# Mutating a minibinder against SctV

The target was SctV, a type III secretion inner membrane protein from Enterobacteriaceae.

Target sequence, possibly a single domain: MEENISVRNLKLIMESLALWAPREKDVITLVEHVRASLSRYICSKIAVSGEIKVVMLSGYIEDAIRKGIRQTSGGSFLNMDIEVSDEVMETLAHALRELRNAKKDFVLLVSVDIRRFVKRLIDNRFKSILVISYAEIDEAYTINVLKTI

Starting binder sequence: MSSEELREVLFEILELIDEDSLLRIFVERYREYRRRRERGGGLSPRERLFLKIFSNNDDAERAYEEWRRRRQ

Co-folded model of the target and the binder:
């Protein structure tokens, strides 16, 4: 049973790679396409009774992160000014710690273009918190927004 | 896209879905398609992609564990 799910997921991954790899040269963007192809599987792992509890980021926070994305010939990376980075991290840490202290189950829901950078930002302090994008939301699931940071 | 880049994509997805059996199944398919090619058999475009991800016969499990460690 578990092995059959893995075979199906491998098929989805390889189909998505075959479709997008010739068109997309950025590894990070290609990962997002593959994740989108796995949306039903991802949602099935995080939903409870068809509902996904999410915490969103405000446009201000998302824009601050987005403005810190740097493009190089080797790909994209995040390099925010240290004062901006500290402010974003303090805001995130305060809100995420409050939710954990209240024992809330949730995932972060963010825009597709910043998802991987948001995950990397919080990974050192909040490794267990999953970060998903809107592309990974299957329409069969109900979204419950607990908070917008 | 190079073998290294495709491998990076695969490893990012493995971390996401937390299914250790996925890598094992990928390696089994890779070995099957490699043997078929060595015997002169034809491969579909999708089957050829398996061979591109691991263009040499490296230990995929060790490569994944090394990749995970570098991210910590």
């Amino acid at each position: 049973m578990e092995e059959n799910i893995s075979v199906r997921n491998l098929k989805l991954i390889m189909e998505s790679l075959a479709l997008w790899a010739p068109r997309e040269k950025d590894v990070i963007t290609l990962v997002e396409h593959v994740r989108a192809s796995l949306s039903r599987y991802i949602c099935s792992k995080i939903a409870v009774s068809g509902e996904i509890k999410v915490v969103m980021l405000s446009g201000y926070i998302e824009d601050a992160i987005r403005k810190g994305i740097r493009q190089t010939s080797g790909g994209s990376f995040l390099n925010m000014d240290i004062e901006v980075s500290d402010e974003v991290m303090e805001t995130l840490a305060h809100a995420l710690r409050e939710l954990r202290n209240a024992k809330k189950d949730f995932v972060l829901l963010v825009s597709v273009d910043i998802r991987r950078f948001v995950k990397r930002l919080i990974d050192n302090r909040f490794k267990s918190i999953l970060v998903i994008s809107y592309a990974e939301i299957d329409e069969a699931y109900t979204i419950n927004v607990l908070k917008t940071i | 896209m190079s073998s290294e880049e495709l491998r990076e994509v695969l490893f990012e997805i493995l971390e996401l879905i937390d299914e250790d059996s996925l890598l094992r199944i990928f390696v089994e398919r890779y070995r099957e398609y490699r043997r078929r090619r060595e015997r002169g058999g034809g491969l579909s475009p999708r089957e050829r992609l398996f061979l591109k991800i691991f263009s040499n016969n490296d230990d995929a499990e060790r490569a994944y564990e090394e990749w995970r460690r570098r991210r910590q």

All structures and binding outcomes here were computed, and none was measured in an experiment.

## I13Y

The I13Y mutation was predicted to impair binding relative to the starting design. Binder Ile13, in the first helix, had rested against the target's Ile13 and Val34, whereas the mutant could not be placed reliably on the target. A bulky ring with a polar hydroxyl may have fitted poorly among these aliphatic side chains.

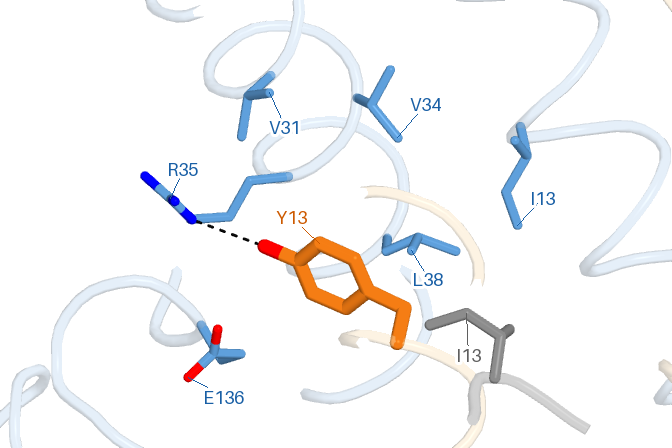
I13Y, with the old side chain gray, the new one orange and target residues, including Ile13, Val34 and Leu38, blue. Only one of the repeated predictions is pictured each time, with dashes for its possible hydrogen bonds; only those that persist from model to model count as bonds in the text.

## I13E

Glutamate at the same position, I13E, was also predicted to impair binding. No dependable model of the complex emerged. Burying a carboxylate against target Ile13 and Val34 would cost it its hydration. Together, the tyrosine and glutamate mutants suggested a preference for a compact, nonpolar residue here.

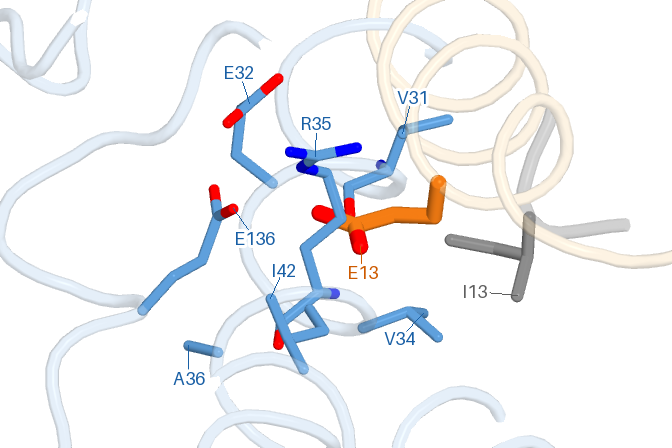
I13E laid onto the earlier design's pose, near target Val31, Val34 and Arg35.

## E19A

For E19A, the prediction was impaired binding. Glu19, in the loop after the binder's first helix, had hydrogen-bonded to target Ser6 and Tyr41 and lain against the tyrosine. Alanine's methyl group cannot form hydrogen bonds, which may explain why the mutant's placement was uncertain.

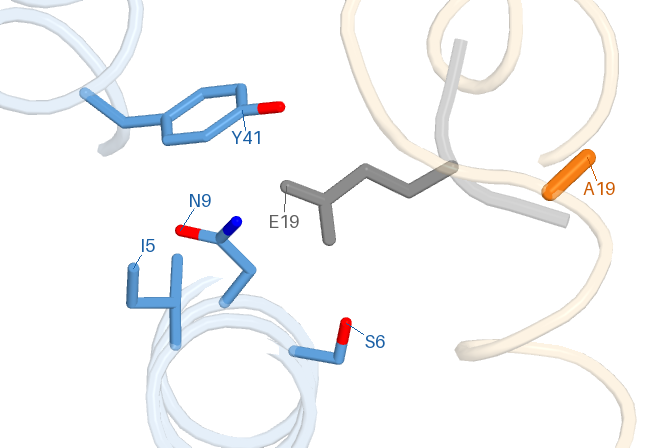
E19A beside target Ser6, Asn9 and Tyr41.

## E12D

Shortening binder Glu12 through E12D was predicted to impair binding, and left the binding mode unresolved. The glutamate had touched target Val31 from the first helix. Aspartate keeps the charge but has one less methylene and is less favorable in helices, so either reach or helix stability could have suffered.

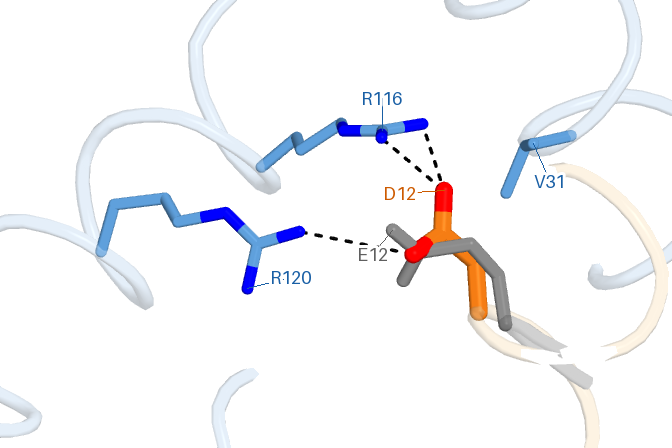
E12D with target Val31, Arg116 and Arg120.

## E8L and E12V

Combining E8L with E12V was predicted to impair binding. These first-helix glutamates had contacted target Val27 and Val31, respectively. Although nonpolar replacements might seem suited to valines, the mutant gave no trustworthy complex. Lost charge or valine's modest helix propensity may have mattered, but the mutations' effects could not be separated.

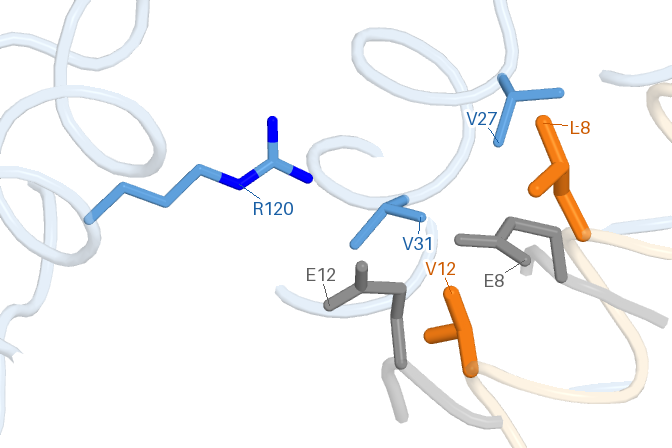
E8L and E12V laid onto the earlier design's pose, near target Val27, Val31 and Arg120.

## F26S

The F26S mutant was predicted to have impaired binding. Phe26, in the binder's second helix, had covered target Leu10, and with serine the complex could not be modelled convincingly. Exchanging a large ring for a small polar group probably removed hydrophobic packing, perhaps within the binder as well.

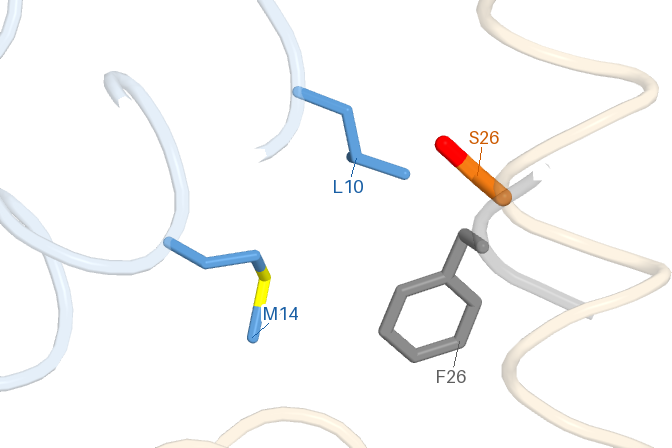
F26S next to target Leu10 and Met14.

## E12D and I53L

Impaired binding was predicted for E12D paired with I53L. Binder Glu12 had met target Val31, and Ile53, in the third helix, had met target Met14. The mutant's position remained uncertain. Because E12D alone had behaved similarly, little could be learned about leucine at position 53, and the starting sequence remained the best design so far.

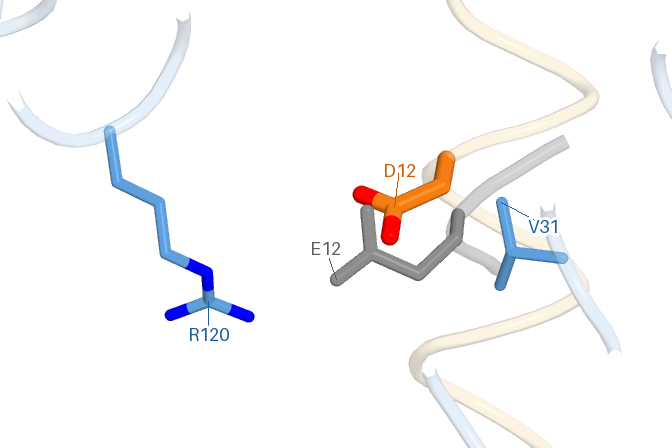
The E12D site of the double mutant, with target Val31 and Arg120.

## M1P

M1P was predicted to improve binding greatly, and this mutant became the best design so far. At the binder's N-terminus, Met1 had lain against target Lys25, Val27 and Leu30, while Pro1 touched target Ala21 instead. Elsewhere, binder Ile17 gained contact with target Asn9, and binder Arg46 lost its salt bridge to target Glu15. A rigid proline may have helped the terminus settle, although the contacts hardly accounted for so large a gain.

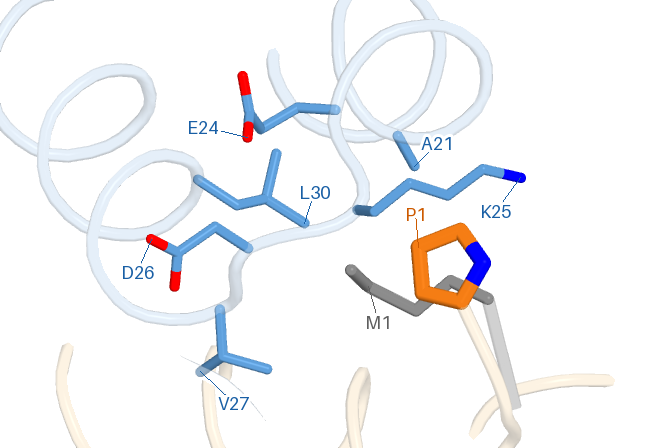
M1P amid target Ala21, Lys25, Val27 and Leu30.

## R71D

Added to the Pro1 design, R71D was predicted to impair binding severely. Neither residue at this position in the binder's C-terminal loop made lasting contact with the target. Binder Leu16 gained a backbone hydrogen bond with target Lys45, while binder Val9 lost contact with target Leu17. The charge reversal may have acted indirectly, but the cause was unclear.

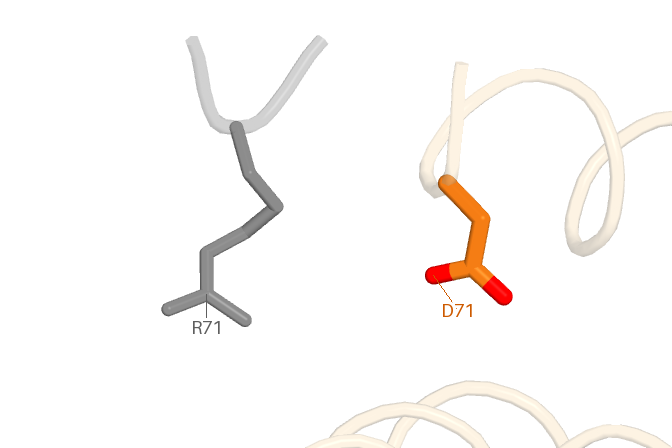
R71D with the old binder laid onto the new pose, and no target residue close enough to be drawn.

## L49M

The L49M mutation was predicted to improve binding and was carried forward alongside M1P. From the binder's third helix, Met49 touched the same target residues as Leu49 had: Met14, Leu17 and Ala18. Binder Arg46 also gained contact with target Lys11. The longer, flexible methionine may have conformed more closely to this hydrophobic surface.

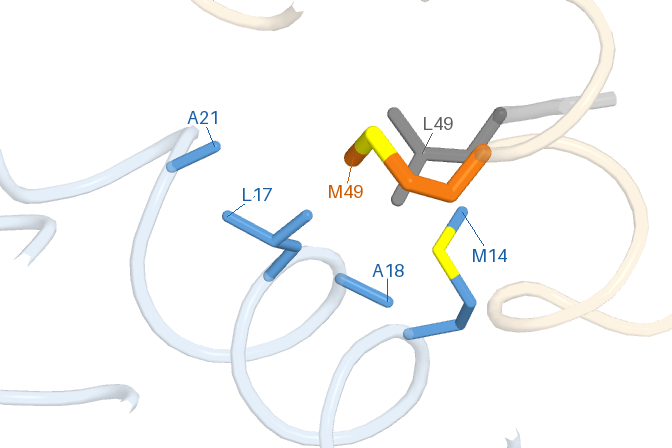
L49M facing target Met14, Leu17, Ala18 and Ala21.

## S21L

Predicted binding was essentially unchanged by S21L, so the mutation was not kept. In the binder's second helix, Ser21 had hydrogen-bonded to target Ser6, whereas leucine lay against target Glu3 and Ser6. A salt bridge between binder Arg24 and target Glu3 disappeared. The added packing may have roughly offset the lost polar interactions.

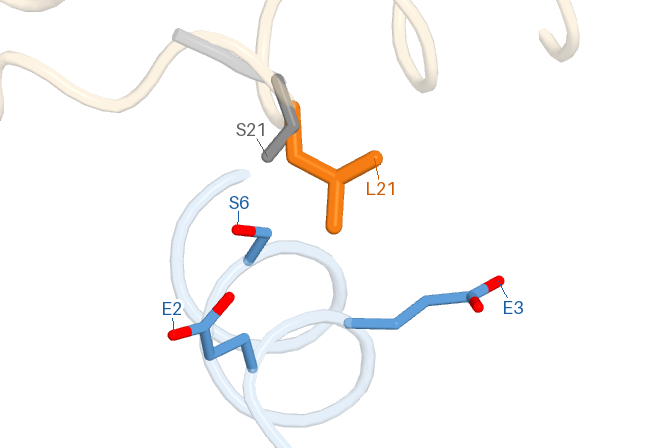
S21L near target Glu2, Glu3 and Ser6.

## L16F and E19D

Together, L16F and E19D were predicted to improve binding, and both joined the best design so far. Binder Phe16 retained leucine's contacts with target Arg35 and Ile42, while Asp19 preserved glutamate's hydrogen bond to target Ser6. The gain came despite losses: binder Ile17 gave up its contact with target Asn9 and a backbone hydrogen bond with target Tyr41, and binder Ser21 no longer bonded to target Ser6.

The aromatic ring may have offered a broader packing surface, or the shorter acid may have steadied the loop. Neither mutation was tested alone, so neither could be given the credit.

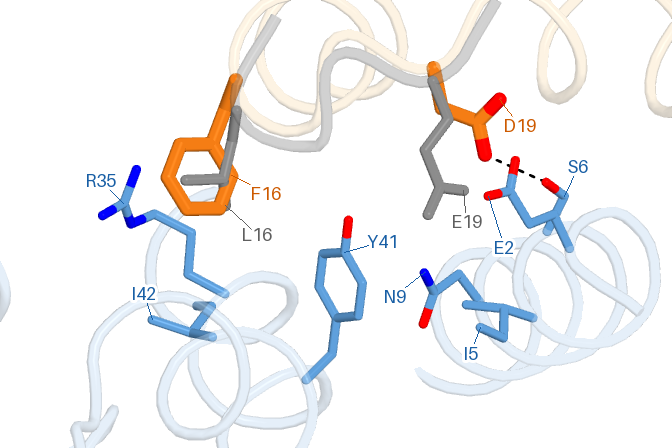
L16F and E19D with target Ser6, Arg35, Tyr41 and Ile42.

## R46D

R46D left predicted binding about the same and was set aside. Arg46, in the binder's third helix, had contacted target Lys11, Met14 and Glu15. Aspartate kept the Met14 and Glu15 contacts, but brought its negative charge close to the glutamate. With both a lysine and a glutamate nearby, this site may have had little preference for either charge.

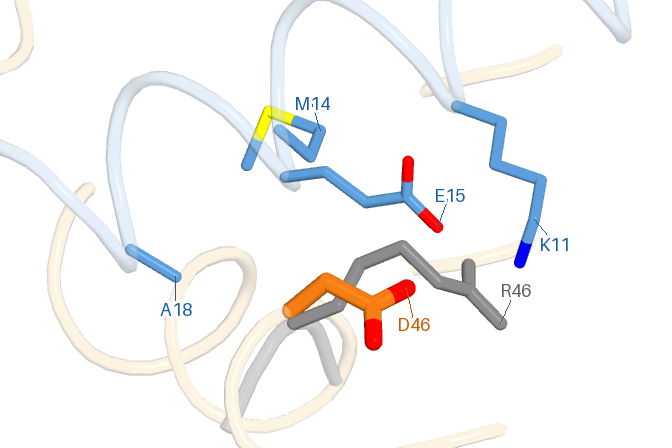
R46D beside target Lys11, Met14 and Glu15.

## R46D and N56S

Pairing R46D with N56S likewise made little difference to predicted binding, and neither was retained. Binder Asp46 again touched target Met14 and sat near the like-charged Glu15. Position 56, in a binder loop, had no persistent target contact as asparagine or serine, consistent with its apparent lack of effect.

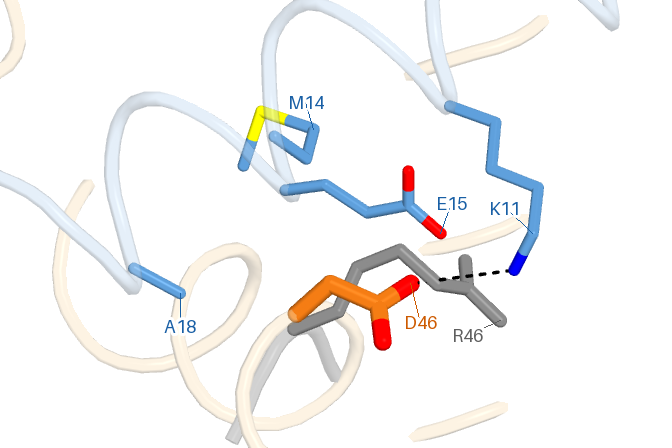
The R46D site of the double mutant, with target Lys11, Met14 and Glu15.

## I25L

With I25L, predicted binding held roughly steady, and the best design so far kept its isoleucine. In the binder's second helix, Ile25 had reached target Ser6, Val7 and Leu10, but leucine no longer reached Leu10. Binder Arg24 lost its salt bridge to target Glu3, and binder Arg71 approached the like-charged target Arg120. Similar size and hydrophobicity probably let leucine preserve enough of the packing.

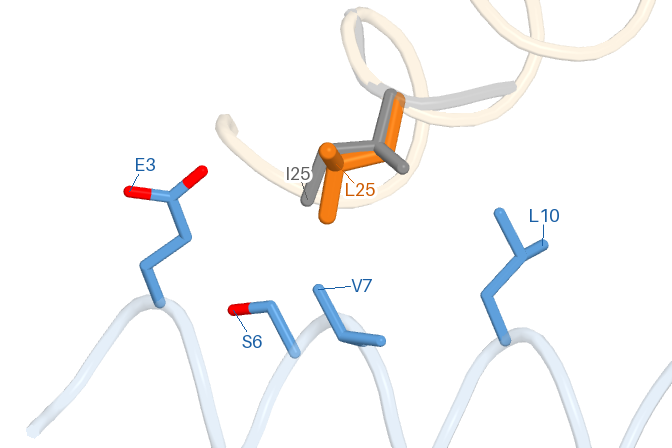
I25L against target Ser6, Val7 and Leu10.

## I17V and M49A

The combination of I17V and M49A was predicted to impair binding sharply. Binder Val17 still touched target Tyr41, as isoleucine had. Ala49, however, only grazed target Met14 and lost methionine's contacts with Leu17 and Ala18. Binder Val9 also parted from target Leu17, and binder Leu22 from target Ser6. Binder Arg46 stopped packing against target Lys11, though their positive charges were close. Lost bulk at position 49 was the likelier cause, but a contribution from I17V could not be excluded.

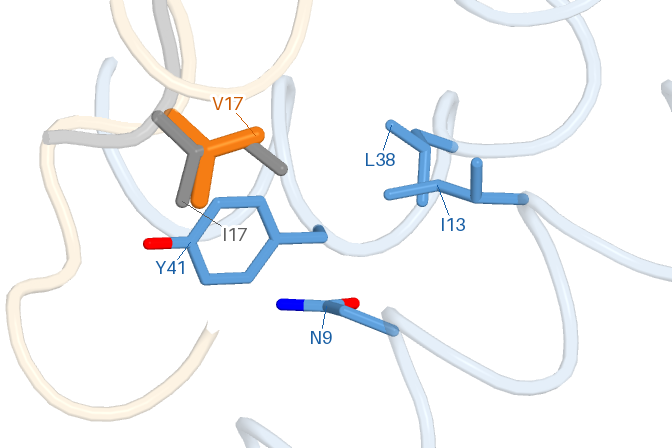
The I17V site of the double mutant, with target Asn9, Ile13, Leu38 and Tyr41.

## What the predictions favored

The best design overall carried M1P, L16F, E19D and L49M. It had a confidently modelled interface and was predicted to bind far better than the starting design.

Final binder sequence: PSSEELREVLFEILEFIDDDSLLRIFVERYREYRRRRERGGGLSPRERMFLKIFSNNDDAERAYEEWRRRRQ

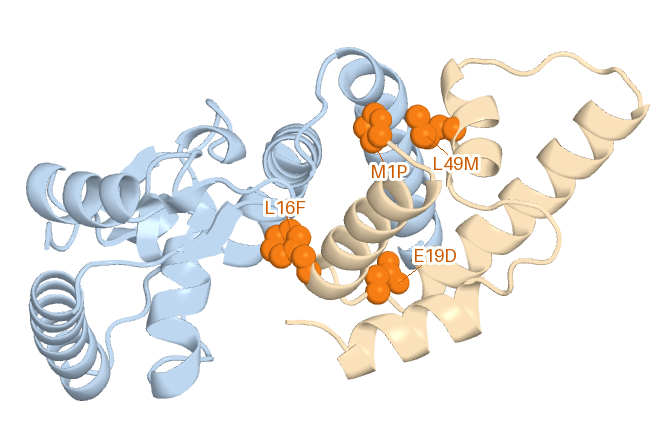
The final complex, with the target pale blue, the binder pale orange and side chains that differ from the start as orange spheres.

The predictions favored nonpolar coverage of the target's helices. In the binder's first helix, Val9 met target Leu17, Val27, Leu30 and Val31, and the aliphatic Ile13 met target Ile13 and Val34. Binder Leu22, Ile25, Phe26, Phe50 and Ile53 together covered target Leu10 and Met14. A long, flexible methionine was preferred at position 49, over target Met14, Leu17 and Ala18, and proline at position 1 brought the largest predicted gain.

Among polar residues, the predictions favored glutamate at binder position 12 and an acid at position 19 able to hydrogen-bond to target Ser6. Aspartate there was supported only in combination with Phe16, which lay against target Arg35 and Ile42. Binder positions 21, 25 and 46 tolerated the replacements tried, without benefit.

The changes to avoid, by these predictions, were tyrosine or glutamate at binder position 13, aspartate at 12, alanine at 19, serine at 26, nonpolar residues at 8 and 12 together, and shrinking 17 and 49 together. Aspartate at 71 was also strongly disfavored, even though that position made no steady contact with the target.